# Fitting a nanobody to a PIN domain, swap by swap

The target is a PIN domain-containing protein from Candidatus Woykebacteria, and the sequence used here may be just one domain of it.

Target sequence: MKLVLDASIILKLVRTENEEDQQIALDILKAFQDNKIDILLPNFWVFEIGNALVTRNVENFVTLYDFLLTVEFPTYTFKSGELISIGELAKEYKVSFYDASYHYLARLTSSTLVTADEKYFEKVKDIGNIRLLKDLELPD

The site is mostly helical, with hydrophobic side chains lying among polar and charged ones. The binder is a nanobody that reaches it with three loops, CDR1, CDR2 and CDR3.

Starting nanobody: QVQLVESGGGLVQVGGSLRLSCVVSGSDSPILIMGWYRQAPGKRREMVADIFFGGKIRYAGSVKGRFTISRDNAKKTSYLQMNNVKPEDTGVYYCRLLTGSDYWGQGTQVTVSS

Modelled complex:
């Protein structure tokens, strides 16, 4: 099982909304650390997460960001032609370039994008390679 | 309410050994980081050792090879084994817990004497 996690899933690791969501995200991280699943992220994920934590003005930014960086997720660096294709996908579905980047990576690598954003999911579910967090089943 | 209770601090001679313990109670949240920090007189609090979710461990360069952090997940307890202590290891040692929120113990004094 190959997954791409969007920012909404990564941020749940540090308990941004409720403990149930945090536990589900940590179950994914555990499965990754146990080599039961593969995870791949766009290389800019660190900037997006850093910005989200700063924008939320979280009191313990240094500690939370340090934790997330220590996970050391594998990353992918897009080539110029791929960046152009991401932009075309974003324009076609009227989604952000960042959201389209995660989704394009999932398609490129035959992976599944996991998201907690139901509005995004409903907009793009016809693309495929996407699943809501609540519908994700991890291997034993 | 979350409580962190340190024990095991005290006086120790240069080159000696000391074991600190920290028991966590009142939290059912997943633990992201469990660790130890210290503060020497007139200095900022600094990281000594951390255990991350999944078991990865990080040490400060000044204690690597001399100190060992461990934990017992069933007892929600962390341990800091301090070997070959030096005068610069003197300070207040704080247990730390990150669940998404930061929690700190009250601290336990370690004094290294010649």
């Amino acid at each position: 099982m190959k997954l791409v996690l969007d920012a909404s899933i990564i941020l749940k690791l540090v308990r941004t909304e409720n403990e149930e969501d945090q536990q589900i995200a940590l179950d994914i991280l555990k499965a990754f650390q146990d080599n039961k699943i593969d995870i791949l992220l766009p290389n800019f994920w660190v900037f997006e997460i850093g910005n989200a934590l700063v924008t939320r003005n979280v009191e313990n930014f240094v500690t939370l960001y340090d934790f997330l960086l220590t996970v050391e997720f594998p990353t992918y660096t897009f080539k110029s032609g791929e960046l152009i294709s991401i932009g075309e996908l974003a324009k076609e579905y009227k989604v952000s370039f960042y959201d389209a980047s995660y989704h394009y990576l999932a398609r490129l690598t035959s992976s599944t994008l996991v998201t907690a954003d139901e509005k995004y999911f409903e907009k793009v579910k016809d693309i495929g390679n996407i699943r809501l967090l609540k519908d994700l089943e991890l291997p034993d | 309410q979350v409580q962190l209770v340190e024990s095991g601090g005290g006086l120790v001679q240069v080159g000696g050994s000391l074991r600190l313990s920290c028991v966590v109670s009142g939290s059912d949240s997943p633990i992201l980081i469990m660790g130890w920090y210290r503060q020497a007189p007139g200095k900022r609090r600094e990281m000594v050792a951390d255990i991350f979710f999944g078991g990865k461990i990080r040490y400060a360069g000044s204690v690597k090879g001399r100190f060992t952090i461990s934990r017992d997940n069933a007892k929600k307890t962390s341990y800091l084994q301090m070997n070959n202590v030096k005068p610069e290891d003197t300070g207040v040692y704080y247990c730390r817990l990150l669940t998404g929120s930061d929690y700190w113990g009250q601290g336990t004094q370690v004094t290294v004497s010649s």

Residues are numbered sequentially along each chain, without an antibody numbering scheme. Every structure and outcome here is a prediction from a modeled interface, with nothing measured.

All swaps are in the nanobody. Each design is built from and compared with the best so far, called the reference, which is initially the starting sequence.

## 1. Arg96Gln, Leu98Lys and Gly100Ser

These three CDR3 swaps rank far lower than the start. In the reference, Arg96 hydrogen-bonds to the target's Thr63, Leu98 rests against Thr63 and Leu64, and the Gly100 backbone bonds to Asn60.

The variant cannot be placed reliably, so its contacts are unknown. A charged lysine may suit Leu98's greasy spot poorly, but any of the swaps could be responsible.

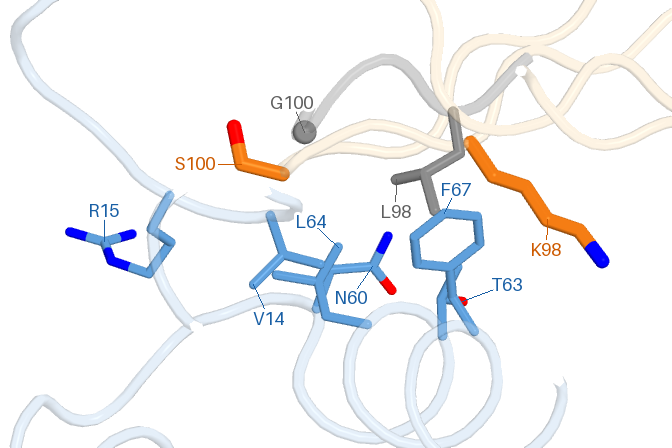
Gly100Ser and Leu98Lys near the target's Asn60, Thr63 and Leu64, with old side chains in gray, new ones in orange and target residues in blue. Throughout, dashed lines are the polar contacts of just the one model drawn; a bond that most other predictions lack is treated as absent in the text.

## 2. Gly54Ala

Adding a methyl group in CDR2 is computed to be strongly unfavorable. Gly54 only grazes the target's Gln33, and the alanine version finds no dependable binding position. So faint a contact does not explain so large a drop.

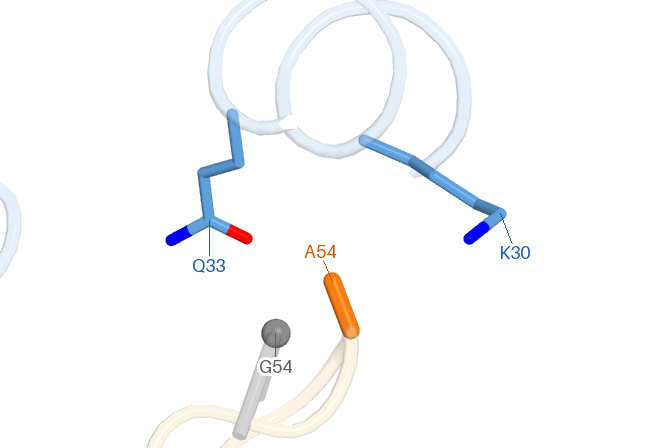
Gly54Ala beside the target's Lys30 and Gln33.

## 3. Phe52Val, Gly54Thr and Arg96Lys

This design ranks higher and becomes the reference. Val52 keeps the phenylalanine's contacts with the target's Phe67 and Thr70. Thr54 reaches further than glycine, lying against Leu29 and Gln33 and bonding to Gln33 through its backbone. Lys96 retains the hydrogen bond to Thr63 but loses arginine's packing there, and the binder's Phe53 lets go of the target's Lys30.

The added contact at 54 is a plausible source of the gain, though no swap is tested alone. Evidently this position can hold more than glycine, at least in this company.

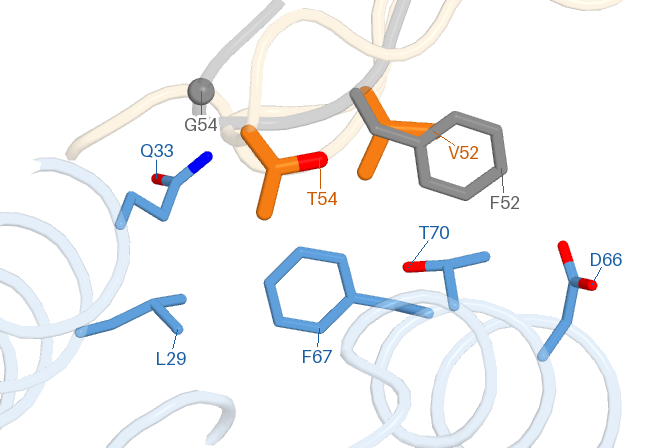
Phe52Val and Gly54Thr with the target's Leu29, Gln33, Phe67 and Thr70.

## 4. Thr54Tyr, Lys96His and Gly100Gln

Together these swaps are computed to be favorable, and all three carry forward. Tyr54 keeps contact with the target's Leu29 and Gln33 and extends to Val71. It gives up the backbone bond to Gln33 but hydrogen-bonds to both the side chain and backbone of Thr70. A ring with a polar tip suits such a mixed surface.

Gln100 preserves glycine's backbone bond to the target's Asn60, settles against Val14 and Arg15, and bonds to Gln22 and the Thr16 backbone. His96, unlike lysine, merely brushes Thr63. Elsewhere, the binder's Lys56 picks up a bond to the Thr70 backbone, while its Thr99 loses one to Gln22. The wider reach at 54 and 100 probably outweighs the losses.

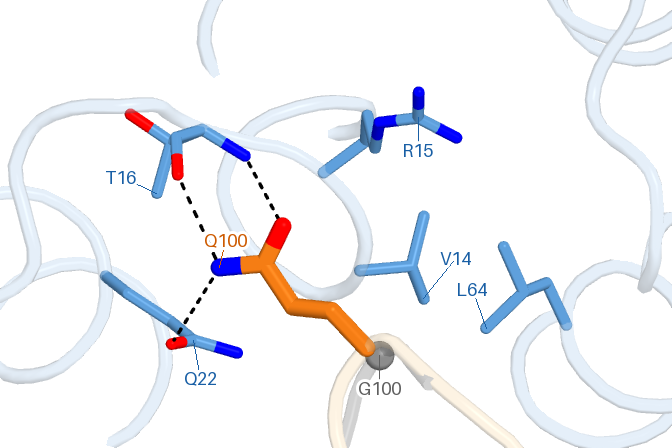
Gly100Gln among the target's Val14, Arg15, Thr16 and Gln22.

## 5. Ile33Phe, Val52Trp and Tyr54Leu

The ranking falls much lower with this trio. Ile33 touches the target's Phe67, whereas Phe33 meets Thr63 instead. Trp52 adds Asp66 to valine's contacts. Leu54 stays against Leu29 and Gln33, with a backbone bond to the latter, but loses Val71 and the bonds to Thr70.

The binder's Phe53 also leaves Leu29, and its Lys56 releases the Thr70 backbone. Extra bulk around the target's Phe67 may disturb the fit, although losing tyrosine could matter as much.

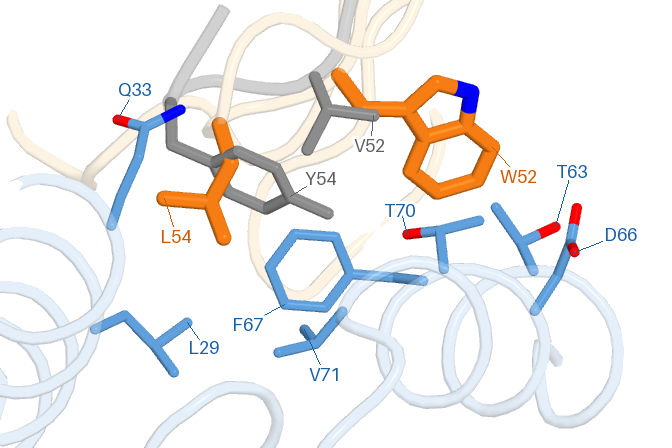
Tyr54Leu and Val52Trp with the target's Leu29, Gln33, Asp66, Phe67 and Thr70.

## 6. Tyr54Asn

On its own, this swap ranks lower. Asparagine touches only the target's Gln33, giving up tyrosine's contacts with Leu29, Thr70 and Val71. The binder's Lys56 again loses its bond to the Thr70 backbone. Polarity alone seems insufficient here, and tyrosine's length and ring probably let it span the patch.

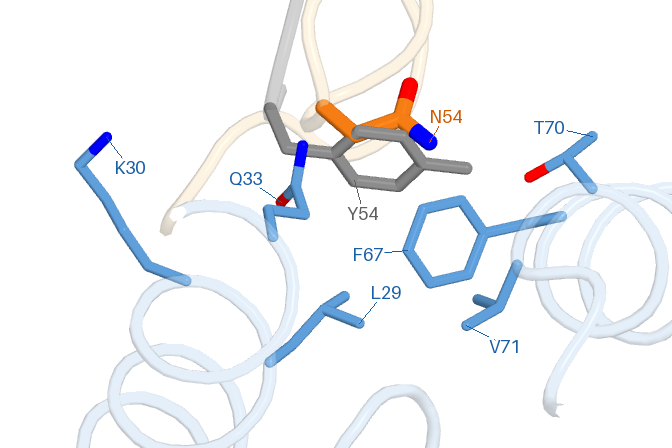
Tyr54Asn near the target's Leu29, Gln33, Thr70 and Val71.

## 7. Asp102His

Histidine at this CDR3 position is computed to be very unfavorable. Asp102 hydrogen-bonds to the target's Asn60 and Thr63 and nestles against Thr63. His102 simply leans on Asn60, and the binder's Leu32 loses touch with the target's Val14. A compact carboxylate can accept hydrogen bonds from neighboring donors in a way the larger ring apparently cannot.

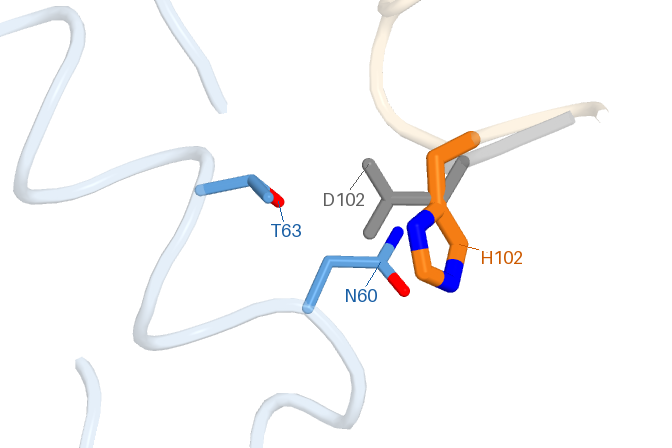
Asp102His next to the target's Asn60 and Thr63.

## 8. Ile33Thr, Leu98Tyr and Asp102Asn

This combination ranks far below the reference. It alters Ile33's contact with the target's Phe67, Leu98's with Thr63 and Leu64, and Asp102's bonds to Asn60 and Thr63. No trustworthy complex emerges. Making two hydrophobic residues more polar while neutralizing the aspartate may be too much, but the effects cannot be separated.

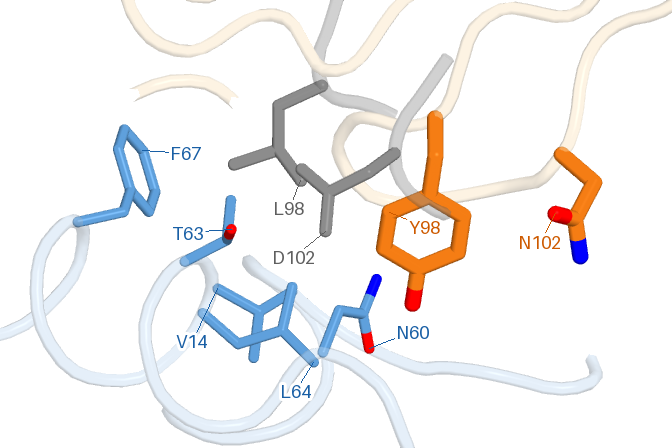
Leu98Tyr and Asp102Asn near the target's Asn60, Thr63 and Leu64.

## 9. Leu32Val, Val52His and Lys56Ser

These swaps prove strongly unfavorable in the computation. In the reference, Leu32 lies against the target's Val14, Leu26 and Phe67, and Val52 against Phe67 and Thr70. Lys56 bonds to the Thr70 backbone and forms a salt bridge with Glu72.

The variant's placement is too uncertain to read. Shortening the leucine and putting a polar ring at 52 could weaken the packing, and serine cannot supply lysine's charge.

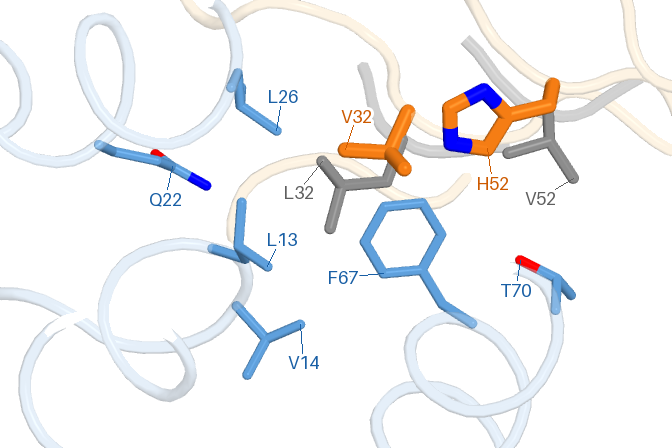
Leu32Val and Val52His, laid onto the earlier design's pose, with the target's Val14, Leu26, Phe67 and Thr70.

## 10. Asp28Leu, Val52Glu and Gln100Arg

The resulting design ranks much lower. Asp28 has no lasting target contact to lose, but Val52 and Gln100 do, and the model cannot settle on a docking for the variant. Glutamate might bring charge against the target's Phe67, while arginine might trade glutamine's hydrogen bonds for repulsion from the target's Arg15. Both explanations are inferences.

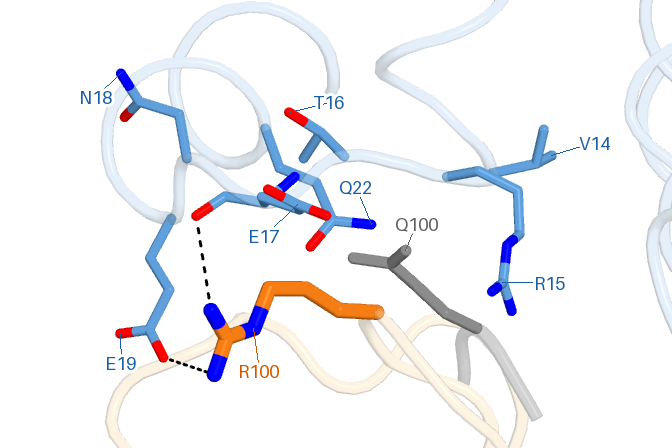
Gln100Arg near the target's Val14, Arg15, Thr16 and Gln22.

## 11. Tyr54Gly, Leu98Phe and Gln100Tyr

Here the computed effect is heavily unfavorable. Gly54 abandons tyrosine's patch and just skims the target's Gln33. Phe98 touches Thr63 and Leu64, as leucine does. Tyr100 lies along Val14, Arg15, Thr16 and Gln22 and still bonds to Gln22, but the bonds to Thr16 and Asn60 disappear.

The binder's Phe53 gains a backbone bond to Gln33, while its Pro30 and Leu32 lose Gln22 and Val14, respectively. Given design 6, removing Tyr54 likely accounts for part of the drop.

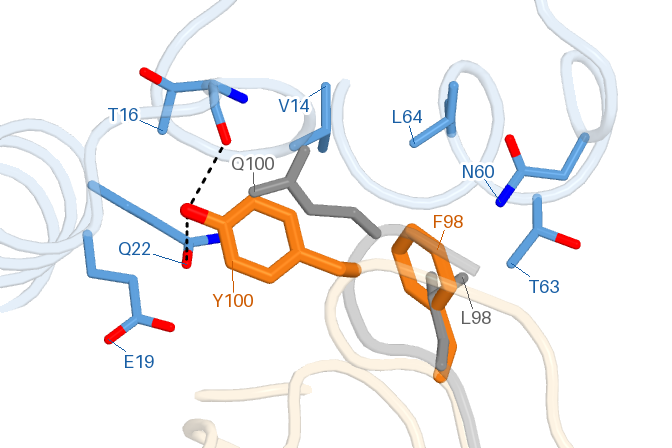
Gln100Tyr and Leu98Phe with the target's Val14, Thr16, Gln22, Thr63 and Leu64.

## 12. Asp28Asn

This CDR1 swap ranks higher, giving a new reference. Asp28 makes no consistent contact, and Asn28 only brushes the target's Glu19. The binder's Leu32 even loses its contact with Val14, so added packing does not explain the gain. Removing a negative charge near Glu19 may ease repulsion while leaving the side chain's shape almost unchanged.

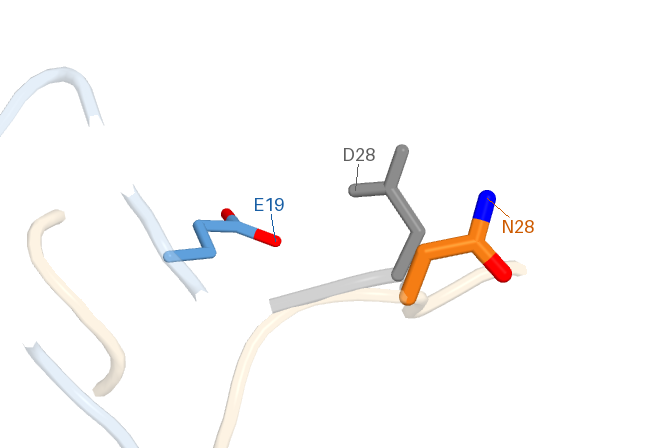
Asp28Asn beside the target's Glu19.

## 13. Leu32Ser, Arg58His and Leu98Ala

With these swaps, the design ranks far lower. In the reference, Leu32 covers the target's Leu26 and Phe67, Arg58 forms a salt bridge with Asp66, and Leu98 meets Thr63 and Leu64. The variant has no reliable predicted arrangement. It probably sacrifices both hydrophobic packing and charge pairing, though each swap's share is unknown.

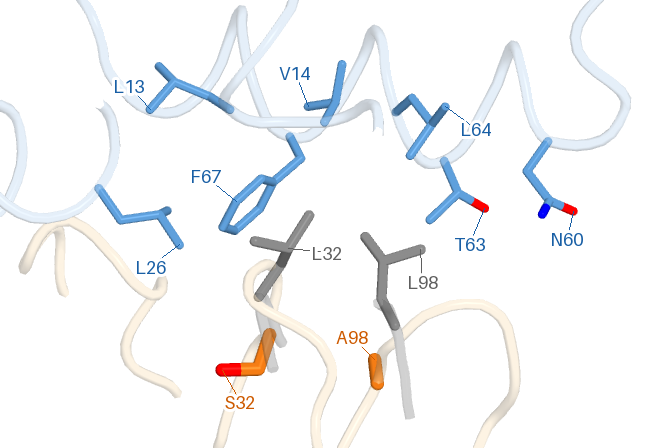
Leu32Ser and Leu98Ala near the target's Leu26, Thr63, Leu64 and Phe67.

## 14. His96Lys

Restoring lysine is computed to be markedly unfavorable. His96 makes glancing contact with the target's Thr63, and Lys96 holds no stable contact. The binder's Val52 slips off Thr70, and its Tyr54 loses the bond to that residue's backbone. The binder's Asp50 no longer sits close to the like-charged Asp66, but any relief is not enough.

Lysine bonds to Thr63 in design 3, so its fit seems to depend on the surrounding swaps. Histidine may help indirectly, by supporting the position of CDR2.

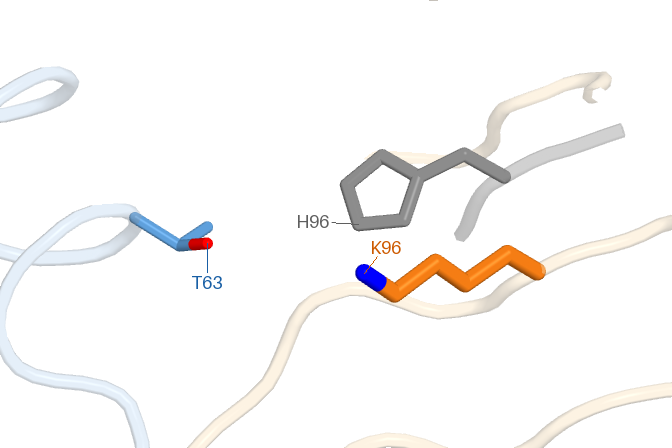
His96Lys near the target's Thr63.

## 15. Leu98Ile

Exchanging leucine for its isomer ranks far lower. Ile98 keeps contact with the target's Thr63 but loses Leu64, and the binder's Val52 loses Thr70. Isoleucine branches closer to the backbone, which suggests that shape matters here as well as hydrophobicity.

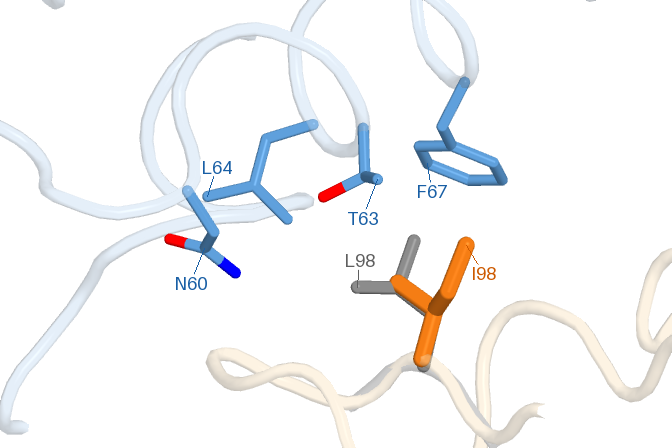
Leu98Ile with the target's Thr63 and Leu64.

## What this target wants

The best is design 12, which ranks far higher than the start and has a confidently predicted interface. It carries Asp28Asn, Phe52Val, Gly54Tyr, Arg96His and Gly100Gln.

Final nanobody: QVQLVESGGGLVQVGGSLRLSCVVSGSNSPILIMGWYRQAPGKRREMVADIVFYGKIRYAGSVKGRFTISRDNAKKTSYLQMNNVKPEDTGVYYCHLLTQSDYWGQGTQVTVSS

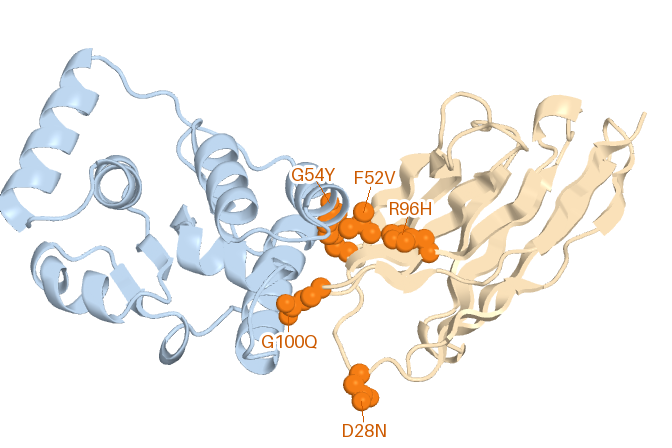
The final complex, with the target in pale blue, the binder in pale orange and side chains that differ from the start as orange spheres.

The predictions favor a hydrophobic center, with the binder's Leu32, Ile33, Val52 and Phe53 gathered around the target's Phe67, and Pro30, Leu32 and Phe53 covering its Leu26. Beside this, binder position 54 is best served by tyrosine, reaching the target's Leu29, Thr70 and Val71. Position 98 favors leucine against the target's Thr63 and Leu64.

Around that center, the favored side chains are polar. The binder's Asp102 bonds to the target's Asn60 and Thr63, Gln100 to Thr16 and Gln22, and Ser29 to Glu19. Its Lys56 and Arg58 pair with the target's Glu72 and Asp66. Neutral asparagine is preferred to aspartate at 28, and histidine to lysine at 96 in this setting.

Single swaps argue against asparagine in place of Tyr54, isoleucine at 98 and histidine at 102. The predictions also disfavor shrinking Leu32, changing Ile33, or putting bulky or polar residues at 52, though that evidence comes only from combined swaps.